User: A phenylalanine sits on a helix near the C-terminus of my target, an ATP-cone domain-containing protein from the Microgenomates group. The binder is a nanobody, numbered sequentially rather than by an antibody scheme.

Target: MRGVYNVKKKSGMTEPFDRSKVAGGVVRAGGTAEIAEQVATEVEAWLPTAAVDETVEAEQIRLKVIEVLKQIDPATAASFEAFKKVAEAGGV

Starting nanobody: QVQLQESGGGLVQAGGSLRLSCAASGSTSGIYGMGWYRQAPGKEREQVAGIFRRDRTYYADSVKGRFTISRDNDTVYLQMNSLKPEDTAVYYCAAIVLLSPGSSEAKPYWGQGTQVTVSS

Modelled complex:
């Protein structure tokens, strides 16, 4: 994959896609390094099919991460989803 | 249902140490992982450390080498050494509990937080 893809945040800001942020989120949720790398690879490979003008919404990436994790390790998927929801809600 | 009771916060001078504890009670058999978050005034809450299945651990870069997370049964500890003023925050214990074995659904539980203040 040689395409350059951007991520549009809820704020409206865009930044380049960074697969290491995907892997980091999986590790923070309790995934192994192997699982995190597999998820990052599958999300990156999916980007061409999801992008509009080389841009993907951050929420689309989050949902894709959950989808991939559910196939690999359902418990880690549950953890990832729970942590993200609480972080958004607990932002006091 | 899981209840989390935090303890061990307080005021300490820079360079000092504190040990936080978080005791989980209730339906604890489904706990996937536990950990600590912190939130300083005017800043976003951040994950500090986590302990998961098979005692696999995670640490934020800002605390690596200074903080150690550990678990004894349903109690999780955070040993905080070489404390700096920037470690000042409310520290929250969190637990992720699976709804059933093999489930892809989980619920988060939170403690009420304990204040850690590091003076220079």
């Amino acid at each position: 994959m040689r395409g350059v893809y951007n991520v549009k945040k809820k704020s409206g800001m865009t930044e380049p896609f960074d697969r290491s942020k995907v892997a980091g989120g999986v590790v923070r949720a309790g995934g192994t390094a192997e699982i995190a790398e597999q998820v990052a690879t599958e999300v990156e490979a999916w980007l061409p099919t999801a992008a509009v003008d080389e841009t993907v919404e951050a929420e689309q990436i989050r949902l894709k991460v959950i989808e991939v994790l559910k196939q690999i390790d359902p418990a880690t998927a549950a953890s990832f989803e729970a942590f993200k929801k609480v972080a958004e809600a607990g932002g006091v | 249902q899981v209840q989390l009771q935090e303890s061990g916060g307080g005021l300490v001078q820079a360079g000092g140490s504190l040990r936080l504890s978080c005791a989980a009670s209730g339906s604890t058999s489904g706990i996937y992982g536990m950990g600590w978050y912190r939130q300083a005034p005017g800043k976003e809450r951040e994950q500090v450390a986590g302990i998961f299945r098979r005692d696999r651990t995670y640490y934020a870069d800002s605390v690596k080498g200074r903080f150690t997370i550990s678990r004894d049964n349903d109690t999780v500890y955070l040993q905080m050494n070489s404390l700096k003023p920037e470690d000042t925050a409310v520290y929250y214990c969190a637990a992720i509990v699976l709804l059933s074995p093999g489930s892809s659904e989980a619920k988060p539980y939170w403690g009420q937080g304990t204040q850690v203040t590091v003076s220079s």

How does the nanobody meet that ring?

Model: Its framework Y37 and CDR3 I96 lie against that residue, target F83. Every structure and binding outcome here is computed, not measured. Each trial makes substitutions in the best nanobody so far, the reference.

User: In CDR1, Y32 hydrogen-bonds to target T76 and the target G30 backbone, and contacts A75, T76 and S79. CDR2's D55 has no steady contact. Would Y32->F/D55->S lose grip?

Model: No, its predicted grip stays about the same, so the reference stands. F32 keeps the packing without the hydrogen bonds, suggesting the hydroxyl is dispensable.

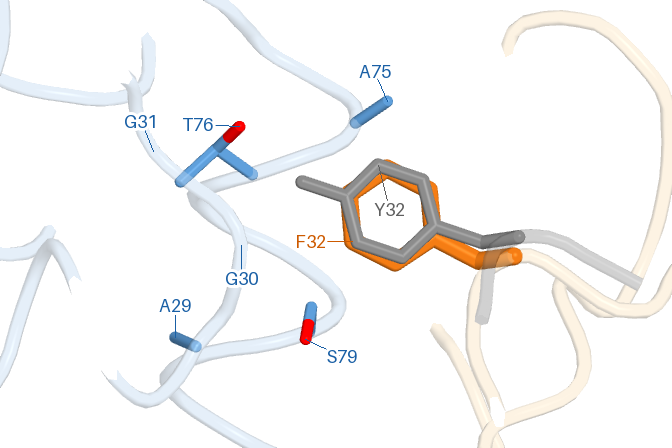
Y32->F near target G30, A75, T76 and S79, with the old side chain gray, the new orange and the target blue. Only one of the repeated predictions is pictured each time, with dashes for its possible hydrogen bonds; some don't hold up in repeat predictions, and the text doesn't count them.

User: CDR2's F52 rests on target A29 and G30. Claim: Y32->L/F52->I and the reference bind about equally. True or false?

Model: False; predicted binding is far worse, with no reliable pose. Flat rings may cover these small target residues better than branched chains do.

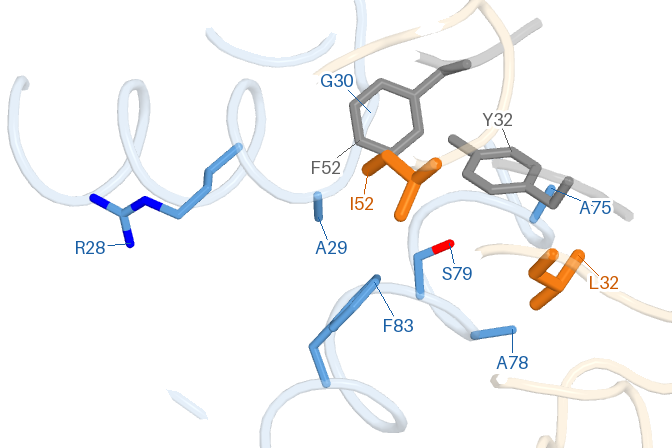
Y32->L/F52->I near target A29, G30, A75 and S79.

User: CDR3's L98 contacts target A75. I'm curious whether F52->N/L98->I holds the target more firmly.

Model: No, far less firmly in the prediction, which finds no convincing arrangement. F52's ring is again missing, though L98->I could also be responsible.

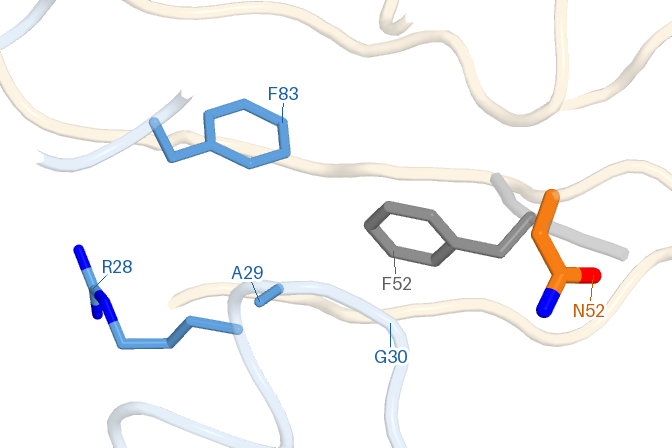
F52->N overlaid on the reference pose, near target A29 and G30.

User: CDR2's R56 hydrogen-bonds to the target G30 backbone and contacts T32; CDR3's G102 grazes target P74. Does R56->K/G102->Y compromise recognition?

Model: Yes, predicted recognition suffers badly, and placement is uncertain. Lysine may not reproduce arginine's hydrogen bond, or the loop may need glycine's flexibility.

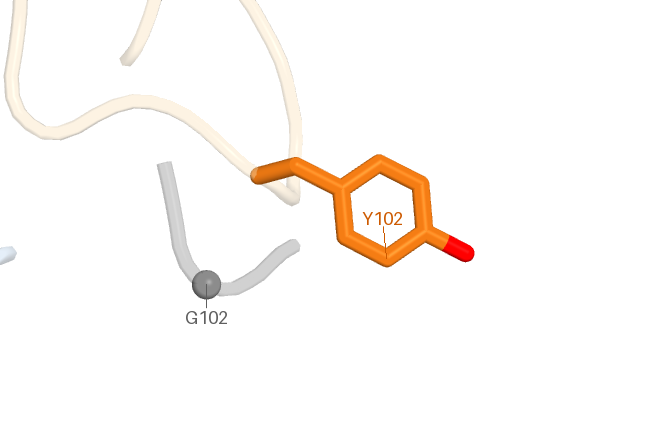
G102->Y overlaid on the reference pose, with no target residue close enough to draw.

User: The nanobody's own G30, in CDR1, has no steady contact, while Y32 meets target G30, A75, T76 and S79. Would G30->N/Y32->F loosen the grip?

Model: No, the modelled grip tightens, making this the reference. F32 packs on target A75, T76 and S79, N30 makes no lasting contact, and nanobody S104 loses its packing on target P74. These contacts don't explain the gain.

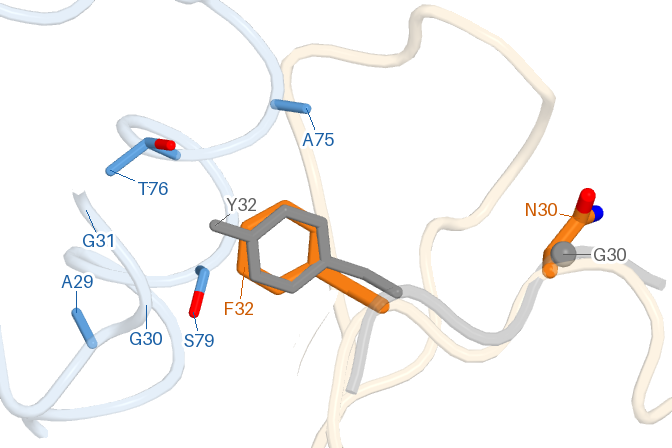
G30->N/Y32->F near target G30, A75, T76 and S79.

User: In CDR3, S104 brushes target P74, A78 and E81, and A106 sits against A78. True or false: S104->G/A106->R binds about as well as the reference?

Model: False; it is predicted to bind far worse, without a dependable pose. Arginine may be too large beside the target helix, though glycine could also unsettle the loop.

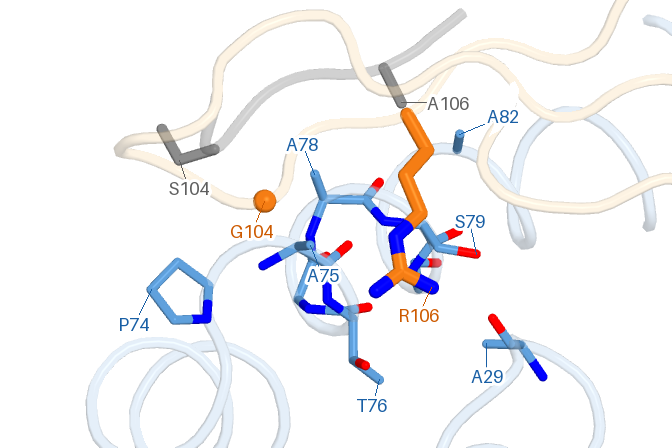
S104->G/A106->R overlaid on the reference pose, near target P74 and A78.

User: CDR3's S103 skims target P74, A75 and A78. Does S103->D/A106->E leave the target more firmly bound?

Model: No, much less firmly by prediction, and no clear pose emerges. Carboxylates are probably costly against this nonpolar patch.

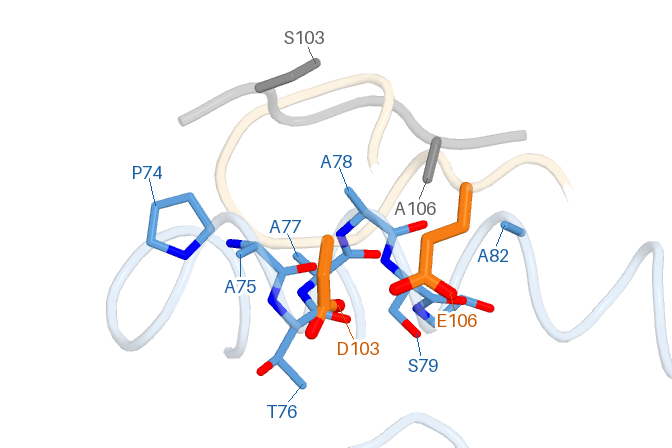
S103->D/A106->E overlaid on the reference pose, near target P74, A75 and A78.

User: CDR2's Y58 lies against target R28, and L98 against target A75. Does Y58->W/L98->V impair recognition?

Model: Yes, computed recognition weakens. W58 reaches target V27 as well as R28, but framework Q47 loses its packing and backbone hydrogen bond with R28. V98 only grazes target A75 and A78. Nanobody F32 and S104 gain target G30 and K70 respectively, apparently too little to offset a displaced Q47 or a shortened position 98.

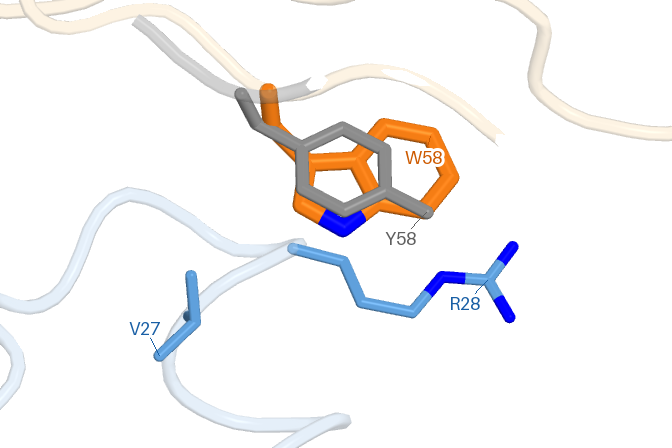
Y58->W near target V27 and R28.

User: F32 covers target A75, T76 and S79, while S103 lightly touches that helix. Would F32->M/S103->W lose grip?

Model: Yes, the expected grip loosens greatly, with no trustworthy pose. Flexible methionine may replace the ring poorly, or tryptophan may crowd CDR3.

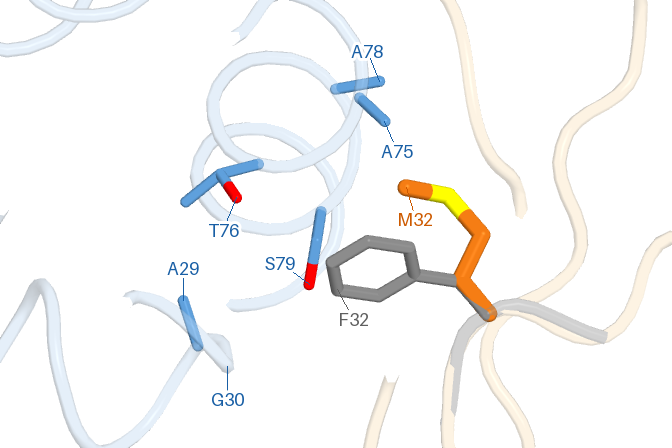
F32->M overlaid on the reference pose, near target A75, T76 and S79.

User: CDR2's R53 forms a salt bridge with target D73, and CDR3's P108 contacts target K85 and V86. Claim: R53->E/P108->S binds about like the reference. True?

Model: True, the predictions are about equal, and the reference stays. E53 has no steady partner, and S108 just brushes target A82 and V86. Nanobody F32 and S104 gain target G30 and P74 respectively, while I96 loses A82. The salt bridge appears expendable.

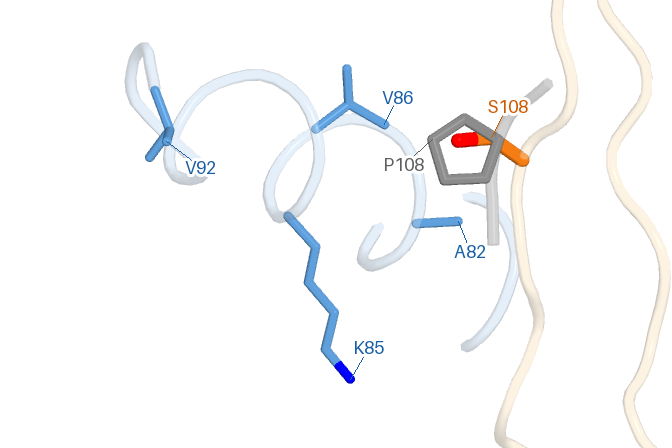
P108->S near target A82, K85 and V86.

User: I96 contacts target S79 and A82, and A106 meets target A78. I wonder whether I96->Y/A106->V binds more firmly.

Model: No, predicted binding is far weaker, and the pose is unresolved. Both side chains grow, probably beyond the room along the helix.

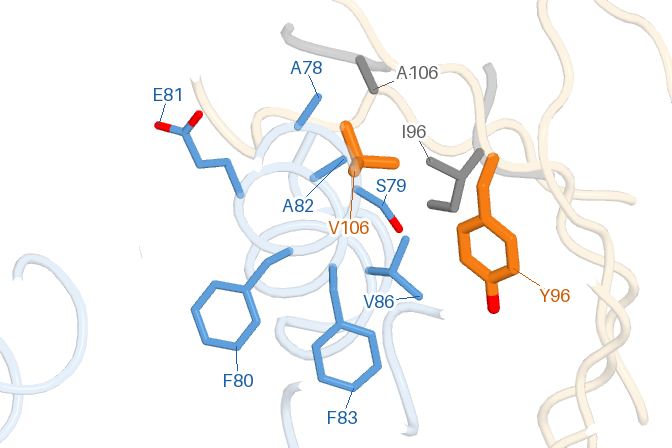
I96->Y/A106->V overlaid on the reference pose, near target A78, S79, A82 and F83.

User: With R53 paired to target D73 and I96 on target S79 and A82, does R53->Y/I96->T compromise recognition?

Model: Yes, severely in the model, which yields no reliable pose. Since R53's salt bridge seems expendable, I suspect the smaller, more polar threonine, though tyrosine may contribute.

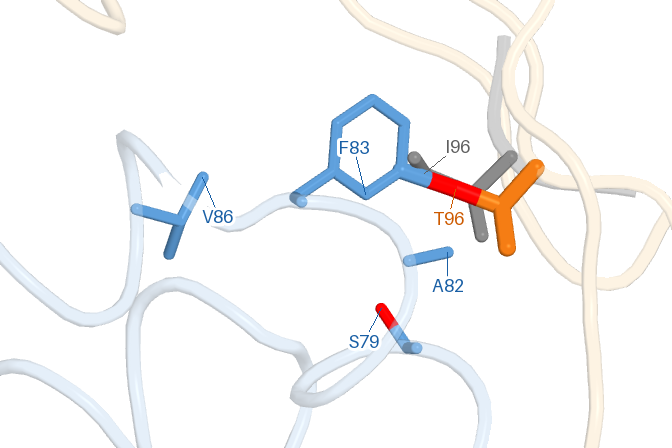
I96->T near target S79, A82 and F83.

User: A106 rests on target A78, and P108 on target K85 and V86. Would A106->G/P108->A weaken the grip?

Model: No, the predicted grip tightens, and this becomes the reference. G106 hardly touches target A78, while nanobody A108 and A94 now pack on target F83, and S104 on K70 and P74. Smaller residues may let CDR3 settle closer, though neither substitution can be credited alone.

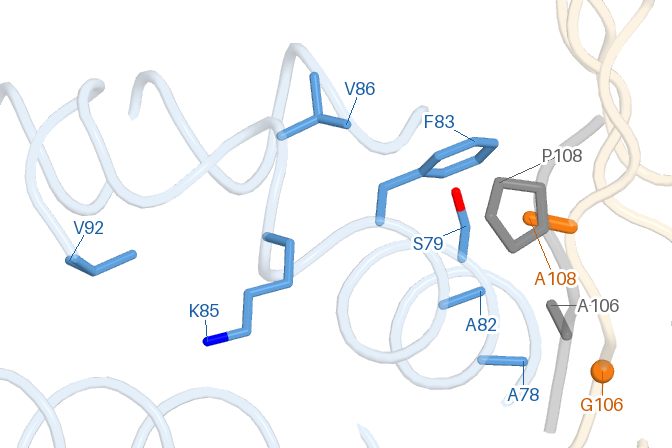
A106->G/P108->A near target A78, F83, K85 and V86.

User: S104 now contacts target K70 and P74, and S103 grazes P74, A75 and A78. True or false: S103->F/S104->D binds about like the reference?

Model: False; computed binding is far worse, with no credible placement. Aspartate could in principle pair with target K70, but its charge near target D73, or phenylalanine's bulk, may disrupt the fit.

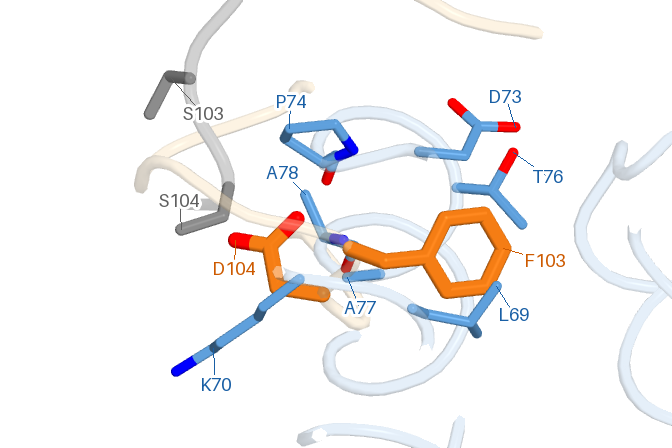
S103->F/S104->D overlaid on the reference pose, near target K70, D73 and P74.

User: Given serine's light contacts there, does S103->I alone hold the target more firmly?

Model: No, less firmly, the prediction says. Isoleucine only brushes the same target residues, and nanobody F32 loses target T76. The added bulk seems to shift the fit without adding packing.

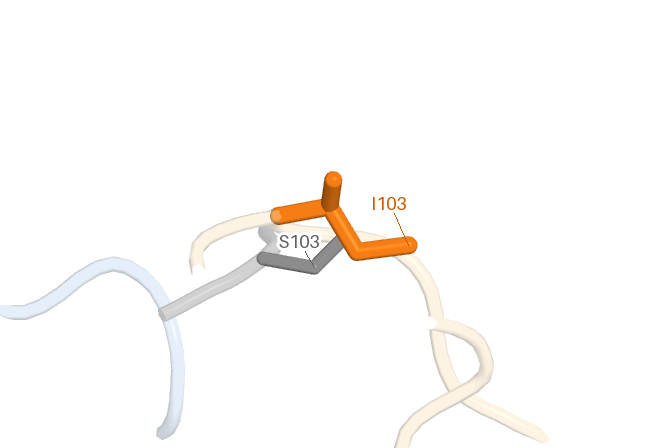
S103->I, with no target residue near enough to show.

User: In this reference, R53 has no steady target contact. Does R53->D compromise recognition?

Model: No, predicted recognition improves, and the substitution is kept. D53 also lacks a steady partner; nanobody A108 gains target A82, while Y37 loses target V86. The effect looks indirect, and the contacts leave it unexplained.

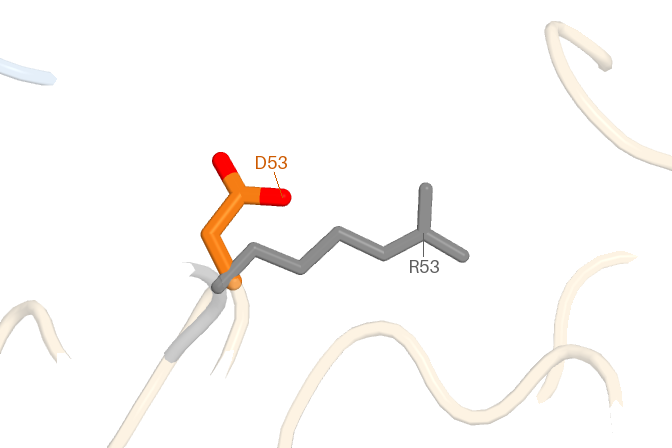
R53->D, with no target residue close enough to draw.

User: Which design is best overall?

Model: The one carrying G30->N/Y32->F/R53->D/A106->G/P108->A. It is predicted to bind far better than the start, with a confidently modelled interface.

Final nanobody: QVQLQESGGGLVQAGGSLRLSCAASGSTSNIFGMGWYRQAPGKEREQVAGIFDRDRTYYADSVKGRFTISRDNDTVYLQMNSLKPEDTAVYYCAAIVLLSPGSSEGKAYWGQGTQVTVSS

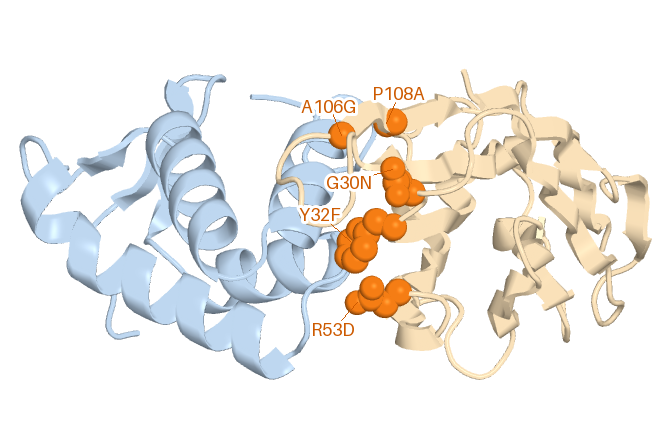
The final complex, with the target pale blue, the nanobody pale orange and side chains differing from the start as orange spheres.

User: What does this target want from a binder?

Model: The predictions favor close, largely nonpolar packing along its helices. Nanobody Y37, A94, I96, A108 and W110 surround target F83, and L98 covers target A75. Rings at nanobody 32 and 52 suit the small residues around target G30, and 32 needs no hydroxyl.

Polar contacts complete the modelled interface. Nanobody Q47 and R56 hydrogen-bond to the backbone of target R28 and G30 respectively, Y58 lies against R28, and E105 pairs with target K70, despite a like charge nearby at target E81.

The predictions also favor small residues at nanobody 103, 104, 106 and 108, and aspartate over arginine at 53. They argue against bulk or charge at 103 and 106, losing either ring, or resizing I96. Most of these warnings come from paired substitutions, so individual blame is uncertain; only S103->I shows a predicted cost on its own.